Nanobody mutations at the interface with a plasmid maintenance system killer protein

The starting design was a nanobody (VHH) directed at the plasmid maintenance system killer protein of Actinomycetes, possibly a single domain of it. All structures and binding outcomes described here were computed, not measured.

Target: MRVLFENEELQRAAEDPSYKPKRWSSDILKAYRRKIQFLRSAADERDLRALRSLNLEQLKGDRFGTSSIRLNKQYRLILKFLTEEDGRVVVVIELVDYH

Starting design: QVQLVESGGGSVQAGGSLRLSCAASGSTSGIRTMAWFRQAPGKGREGVAVIGDGSTYNDAVKGRFTISQDNAKNTLYLQMNSLKPEDTAMYYCAAEALIEARRGSGILTFKIYWGQGTQVTVSS

Computed backbone of the complex, before any changes:
């Protein structure tokens, strides 16, 4: 899928090898970049759903209409899926503490 | 800017039906997703139904409520059938709009707009 970002910090964390967000550990950044590469290689959310370790979930409550995937034991990525003229797109919204 | 105005709330006996409407105005071309939320007294706000690429429902209303929209009128609907006392709540319309698209640089920014709400009261 084509991967887009809610903001420039999320994009730089994925795409600038010299950039580390101030509040992120090196382990979080490494896990984040691995998941971004996986999102880029997936055709759509069905490929994500086939990997149980990602634990793709639709969210409820105030995040109704979004999805998430597991980053590690403590963190998840909040995602939106869109259909554009050129195919399925995923937008990375936020890294959240899910404990 | 997006403005949302709900209507169609009211009082009804259990087993009855209501149809809620939400009129969207302003910069509506950026709206990607619309939803109904509800909040009962003393409880948190919860999602009821979402319409975007498809429709998703809260399990508590599935099979009883139907979300739909009329893009020509920029109007969202919620058809509520087989109403129960536990459906009593303030019902809010929500719209998620794309407010910034820098697709060449890979950035999409969204904002959620809320209506004022319309009261639904279901008596036994």
């Amino acid at each position: 899928m084509r991967v887009l970002f809610e903001n420039e910090e999320l994009q730089r964390a994925a795409e600038d090898p010299s950039y580390k967000p101030k509040r992120w550990s090196s382990d979080i950044l490494k896990a984040y970049r691995r998941k971004i590469q996986f999102l880029r290689s997936a055709a759509d959310e069905r490929d994500l759903r086939a990997l149980r370790s990602l634990n793709l979930e639709q969210l409820k409550g105030d995040r109704f209409g979004t999805s998430s995937i597991r980053l590690n034991k403590q963190y998840r990525l909040i995602l939106k899926f869109l259909t554009e003229e050129d195919g399925r797109v995923v937008v990375v919204i936020e890294l959240v503490d899910y404990h | 800017q997006v403005q949302l105005v709900e209507s169609g709330g009211g009082s009804v006996q259990a087993g009855g039906s209501l149809r809620l409407s939400c009129a969207a105005s302003g910069s509506t071309s950026g709206i990607r997703t619309m939803a109904w939320f509800r909040q009962a007294p003393g409880k948190g706000r919860e999602g009821v139904a979402v319409i975007g690429d498809g429709s998703t429902y809260n399990d508590a209303v599935k099979g009883r409520f139907t979300i739909s929209q009329d893009n020509a009128k920029n109007t969202l609907y919620l058809q509520m059938n087989s109403l129960k006392p536990e459906d009593t709540a303030m019902y809010y319309c929500a719209a998620e709009a794309l407010i910034e698209a820098r697709r060449g640089s890979g950035i999409l920014t969204f904002k959620i707009y809320w209506g004022q709400g319309t009261q639904v009261t279901v008596s036994s």

Residues were numbered sequentially along each chain, not by an antibody scheme. The binder's CDR3 loop ran along target residues Leu4 to Gln11, pairing backbone with Phe5, while binder Phe37, Val50 and Thr56 gathered around target Phe64. Binder Arg32, Asp53, Glu96 and Arg102 formed salt bridges with target Glu84, Arg88, Lys80 and Glu8, respectively. Each candidate was made from the working design, the best so far, and compared with it.

1. V50M+E96W replaced a CDR2 valine resting on target Phe64 and the CDR3 glutamate paired with target Lys80. The candidate came out ahead in the prediction and became the working design. Met50 reached target Gly65 as well as Phe64, and Trp96 lay against Lys80 without a salt bridge. Greater nonpolar coverage may have outweighed the lost charge pair, though neither mutation was tested alone.

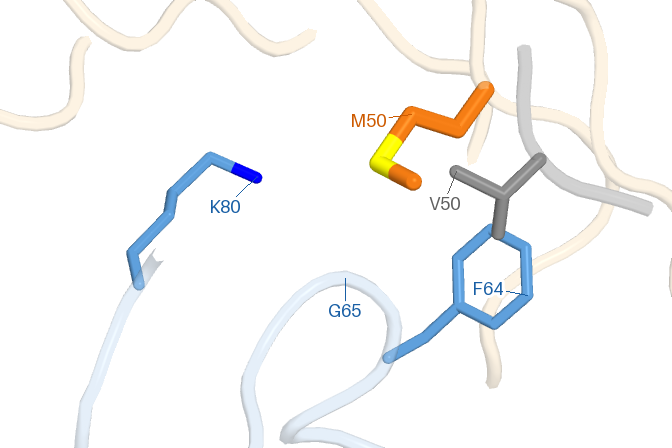
V50M near target Phe64, Gly65 and Lys80, with the old side chain in gray, the new one in orange and target residues in blue. These views use one predicted model apiece and draw its polar contacts as dashes; some don't hold up in repeat predictions, and the text doesn't count them.

2. T33D+W96Q+L108V+F110Y altered three residues touching target Lys80, of which Phe110 also met Leu82 and Val91, along with Leu108, which grazed target Phe5. The prediction was essentially unchanged, and the working design stayed. Asp33 and Tyr110 made polar bonds to Lys80, and Val108 settled against target Leu4 and Val91. Weaker packing at binder positions 96 and 110 may have cancelled these gains.

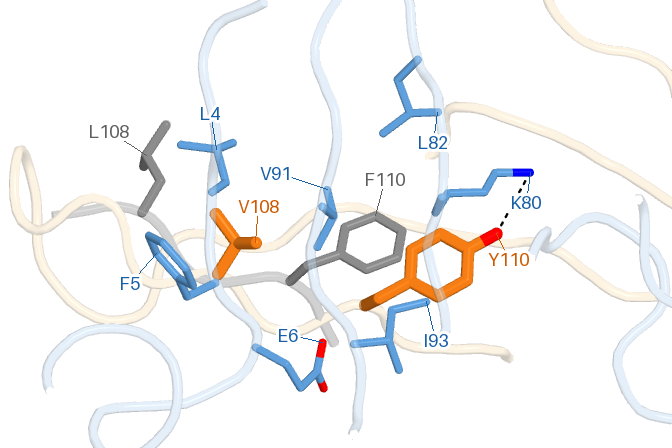
F110Y and L108V with target Leu4, Phe5, Lys80, Leu82 and Val91.

3. R102A removed the CDR3 arginine that paired with target Glu8. The candidate came out level and was not adopted. Ala102 made no lasting contact, suggesting that this salt bridge had contributed little, as is common when water competes for the charges.

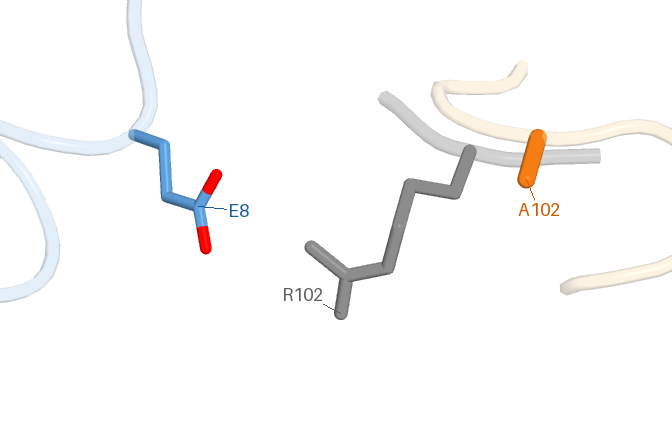
R102A beside target Glu8.

4. D53L+L98I changed an aspartate bonded to target Thr83 and Arg88 and a CDR3 leucine lying on target Leu4 and Leu82. The prediction hardly moved, so the working design was retained. Leu53 only brushed its neighbours and Ile98 lost contact, while binder Ser105 and Gly106 regained backbone hydrogen bonds to the target. Neither original side chain appeared essential.

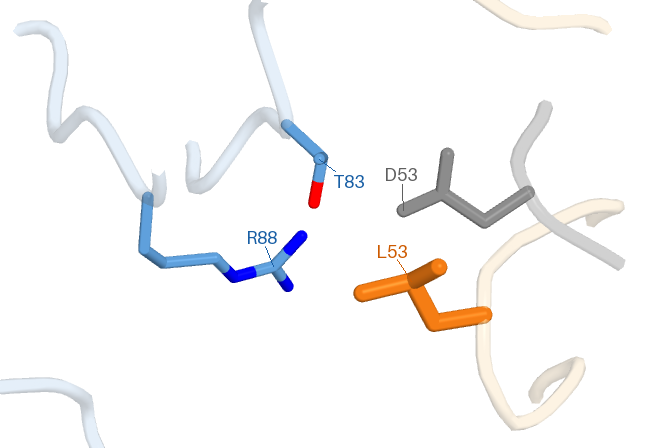
D53L with target Thr83 and Arg88.

5. D53T+R102S+T109N+F110W altered the binder's partners for target Arg88 and Glu8, a threonine skimming target Phe5 to Asn7, and the phenylalanine on target Lys80, Leu82 and Val91. This candidate fell behind in the prediction and was dropped. It could not be placed reliably on the target. Since positions 53 and 102 had tolerated other changes, Asn109 or the bulky Trp110 was a plausible but unproven cause.

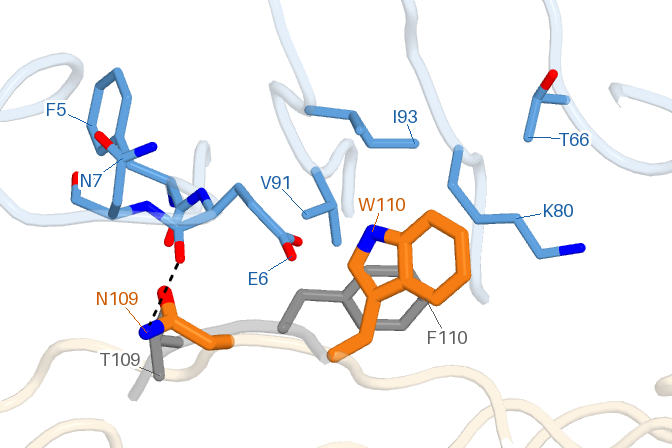
F110W and T109N with target Phe5, Glu6, Asn7, Lys80 and Val91.

6. T33V+L98H+R102D+K111N replaced residues that touched, in order, target Lys80, Leu4 and Leu82, Glu8, and, faintly, Glu6. The prediction put the candidate far behind, and it was discarded. Its binding geometry was too uncertain to read contacts from. Losing two positive charges and adding a negative one near the target's glutamates may have been unfavorable.

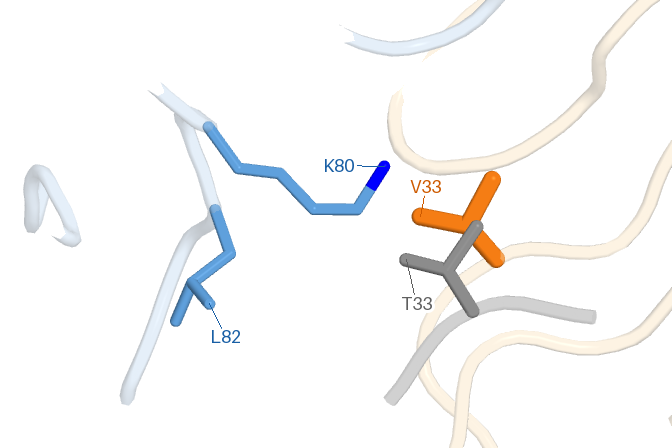
T33V beside target Lys80 and Leu82.

7. T56V+L98S+R102Y+L108V changed the threonine on target Phe64, the leucine on Leu4 and Leu82, the arginine at Glu8 and the leucine near Phe5. It came out far behind the working design and was set aside. The model found no dependable placement, leaving the loss unexplained.

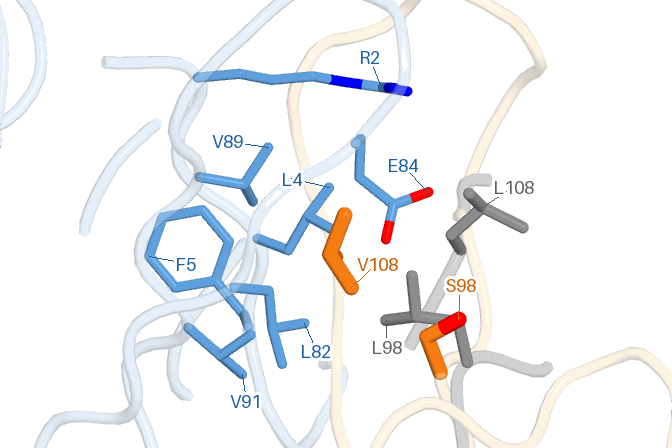
L108V and L98S, overlaid on the earlier design's pose, with target Leu4, Phe5, Leu82 and Val91.

8. M50Y+T56K changed two CDR2 residues on target Phe64, with Met50 also touching Gly65. The two designs finished about even, and the working design stood. Tyr50 kept both contacts and Lys56 hydrogen-bonded to target Gln58 instead, while binder Trp96 lost its packing on target Lys80. The larger side chains seemed to trade contacts without net benefit.

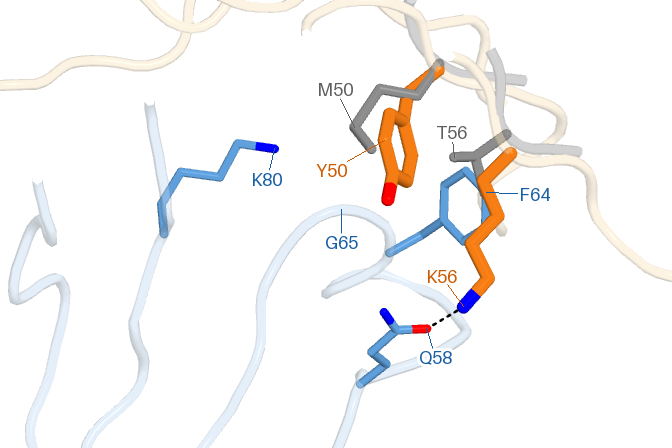
M50Y and T56K with target Gln58, Phe64, Gly65 and Lys80.

9. R102P+F110L replaced the arginine paired with target Glu8 and the ring on target Lys80, Leu82 and Val91. The prediction placed this pair ahead, and both mutations were carried forward. Pro102 had no stable contact, Leu110 retained Lys80 and Val91, and binder Ile107 gained packing on target Gln11. Proline may have stiffened the loop, or leucine may have fitted the strand surface better.

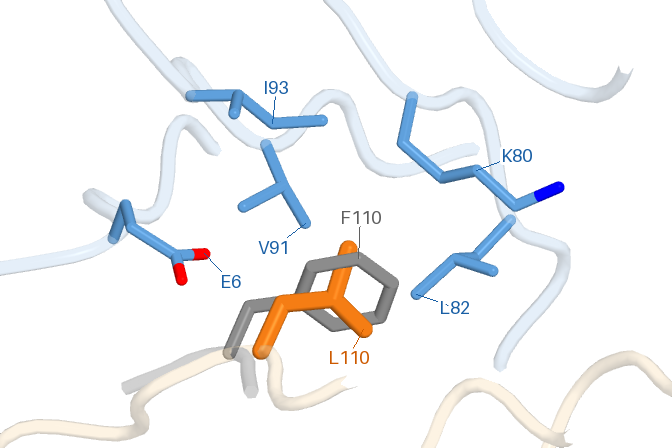
F110L with target Glu6, Lys80, Leu82 and Val91.

10. R32D+L98Q+T109G+L110T reversed the CDR1 charge paired with target Glu84 and altered residues packed on target Leu4 and Leu82, Glu6, and Lys80 and Val91. The candidate ended far behind and was not kept. No trustworthy complex emerged. Repulsion between Asp32 and Glu84, together with reduced nonpolar packing, was a possible explanation.

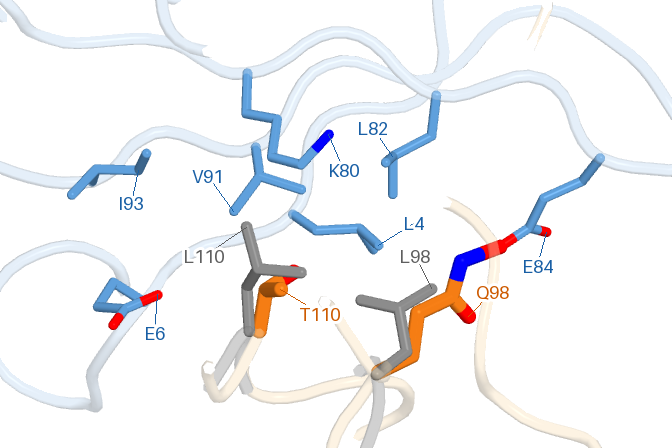
L110T and L98Q with target Leu4, Lys80, Leu82 and Val91.

11. L98R put a positive charge in place of the leucine on target Leu4 and Leu82. This single mutation came out ahead and entered the working design. Arg98 itself held no persistent contact. Binder Ser105 and Gly106 recovered backbone bonds to target Gln11 and Phe5, while framework bonds to target Gly61 and Asp62 were lost. The benefit may have been indirect, through loop shape or longer-range attraction to target Glu84.

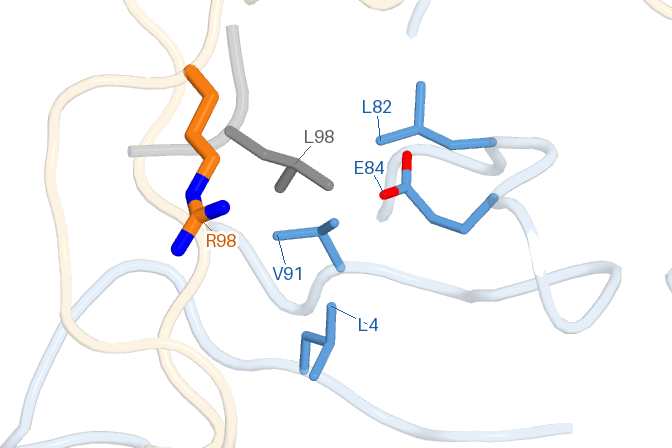
L98R with target Leu4, Leu82, Glu84 and Val91.

12. T56N+S105F changed the threonine on target Phe64 and a CDR3 serine with a backbone hydrogen bond to target Gln11. In the prediction the pair came out behind, and it was rejected. Phe105 kept that bond without adding packing, and Asn56 lost Phe64. Two salt bridges gained elsewhere did not compensate. Because Lys56 had left Phe64 without net cost, the lost contact alone was an uncertain explanation.

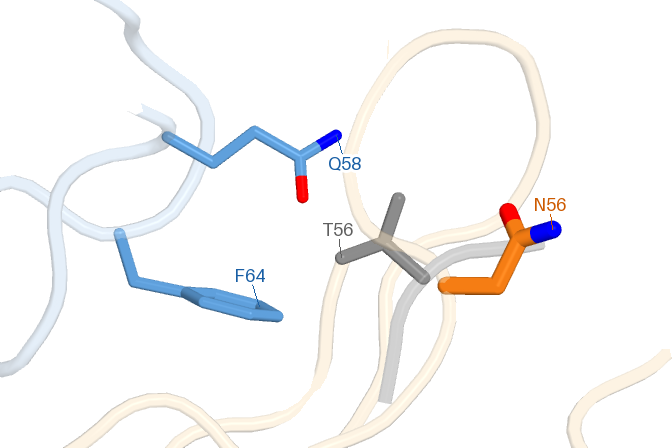
T56N near target Gln58 and Phe64.

13. M50V+G52E+L108M+I112R restored valine at the contact with target Phe64 and Gly65, replaced the leucine on target Leu4 and Val91, and put charges at positions 52 and 112, which had lacked steady contacts. The set moved ahead in the prediction and became the working design. Glu52 formed a salt bridge with target Arg88, and Arg112 bound both the side chain and backbone of target Asp62. Val50 and Met108 preserved the earlier contacts, making the new charge pairs the likeliest contributors, although neither was isolated.

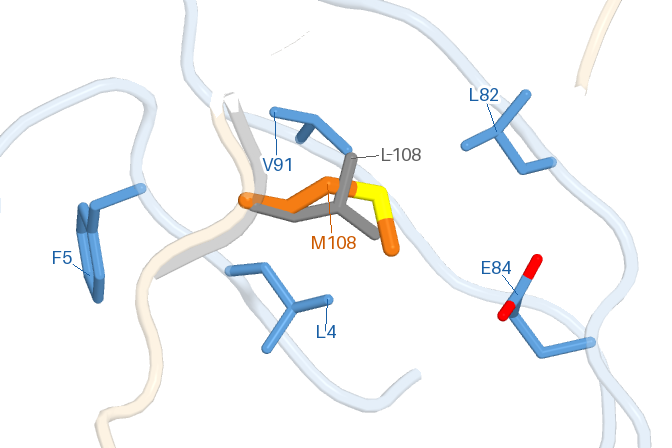
L108M with target Leu4, Phe5, Leu82 and Val91.

14. R32L exchanged the arginine that packed on target Leu82 and paired with Glu84 for a nonpolar residue. This one change left the candidate far behind, and Arg32 was retained. Leu32 still touched Leu82, but the salt bridge vanished, as did the hydrogen bond from binder Thr33 to target Lys80. Packing alone apparently could not replace the charge.

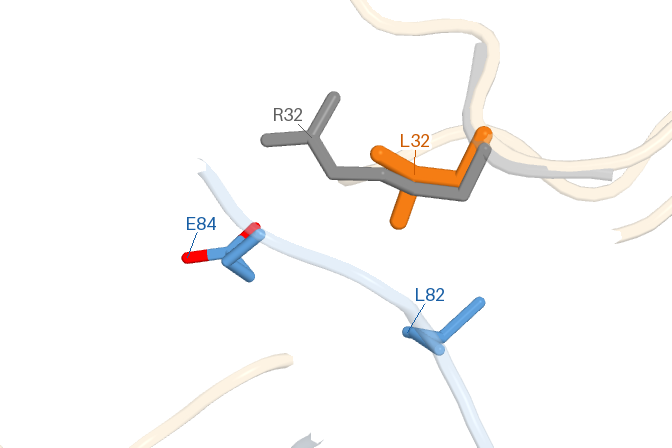
R32L with target Leu82 and Glu84.

15. L110D placed an acid where leucine had rested on target Lys80. The candidate came out far behind and was abandoned. Asp110 did form a salt bridge with Lys80, but binder Arg32, Gly47 and Trp96 each lost a contact. The site probably preferred to cover the lysine's hydrocarbon stem, and stripping water from a carboxylate there may have cost more than the bridge returned.

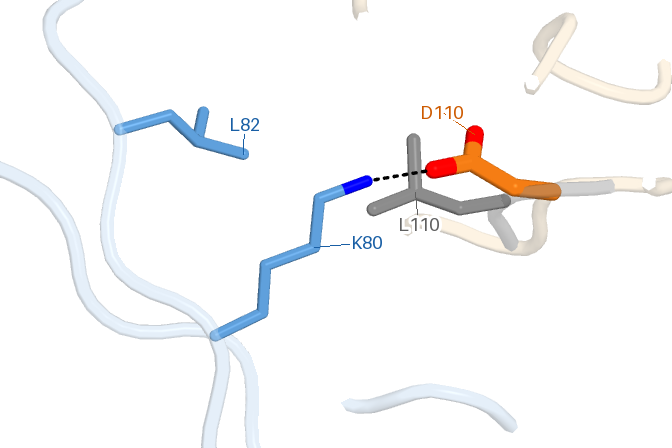
L110D with target Lys80 and Leu82.

16. D53G+A97V+E100Y+S105R changed an aspartate in marginal contact with target Thr83 and Arg88, two CDR3 residues without stable contacts, and the serine bonded to target Gln11. The combination came out ahead, and all four were carried forward. Arg105 kept the backbone bond and added a salt bridge to target Glu8, while the other three made no lasting contacts. The bridge may have helped, but so might loop reshaping or the removal of two negative charges.

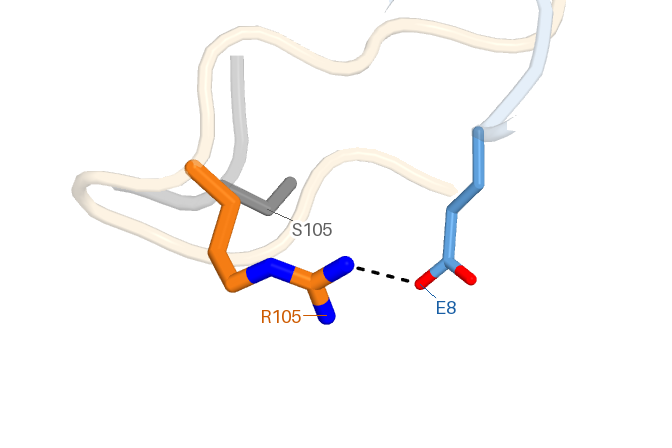
S105R beside target Glu8.

17. R32N+V50Y+Y57F+G106Y replaced the arginine at target Leu82 and Glu84, two residues at or near target Phe64, and the glycine paired with the backbone of target Phe5. The prediction left it far behind, and the working design stayed. Positions 50, 57 and 106 kept their contacts, but Asn32 lost Glu84 and binder Arg45 lost a backbone bond to target Asp62. Binder Arg98 paired with Glu84 instead. As with R32L, the missing Arg32 was the probable cause, though the other mutations may have contributed.

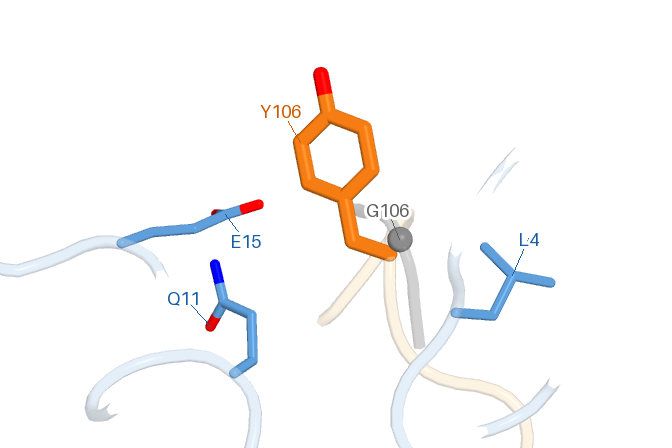
G106Y with target Leu4, Gln11 and Glu15.

18. M108L returned leucine to the position covering target Leu4 and Val91 and pairing backbone with Phe5. The result was about a tie, and Met108 remained. Leu108 made the same contacts, suggesting that either nonpolar side chain served.

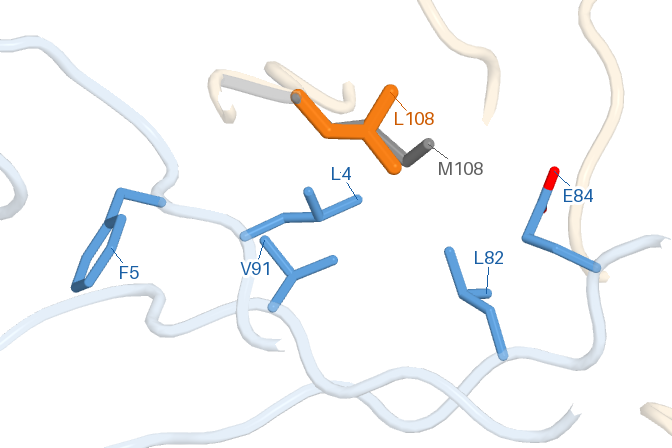
M108L with target Leu4, Phe5, Leu82 and Val91.

The best design overall was candidate 16, which came out far ahead of the start and had a confidently predicted interface. It carried G52E+D53G+E96W+A97V+L98R+E100Y+R102P+S105R+L108M+F110L+I112R.

Final design: QVQLVESGGGSVQAGGSLRLSCAASGSTSGIRTMAWFRQAPGKGREGVAVIEGGSTYNDAVKGRFTISQDNAKNTLYLQMNSLKPEDTAMYYCAAWVRIYAPRGRGIMTLKRYWGQGTQVTVSS

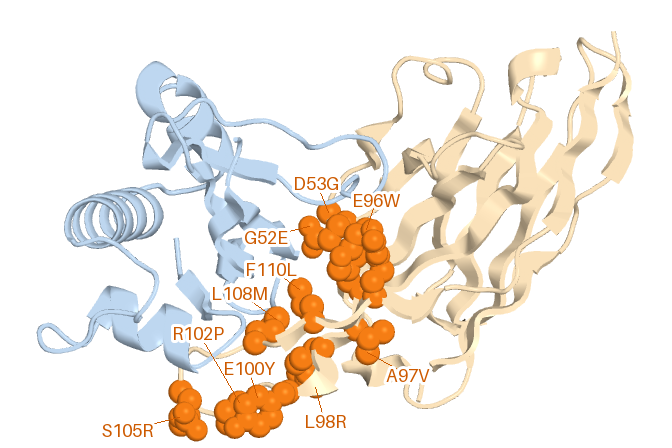
The final complex, with the target in pale blue, the binder in pale orange and side chains that differ from the start as orange spheres.

Overall, the predictions favored a binder that paired CDR3 backbone with target Phe5 and covered the nearby nonpolar surfaces. That meant methionine or leucine at binder position 108 on target Leu4 and Val91, leucine at 110 and tryptophan at 96 against Lys80, and a hydrophobic residue at 50 on Phe64, where valine sufficed. The best-supported charge was binder Arg32 opposite target Glu84. Binder Glu52, Arg105 and Arg112, facing target Arg88, Glu8 and Asp62, also belonged to favored designs, though only within combinations. Arginine was preferred to leucine at binder position 98, while the original salt bridges from 53 and 102 appeared dispensable. The predictions argued most clearly against replacing Arg32 and against placing an acid at 110, even one that paired with Lys80.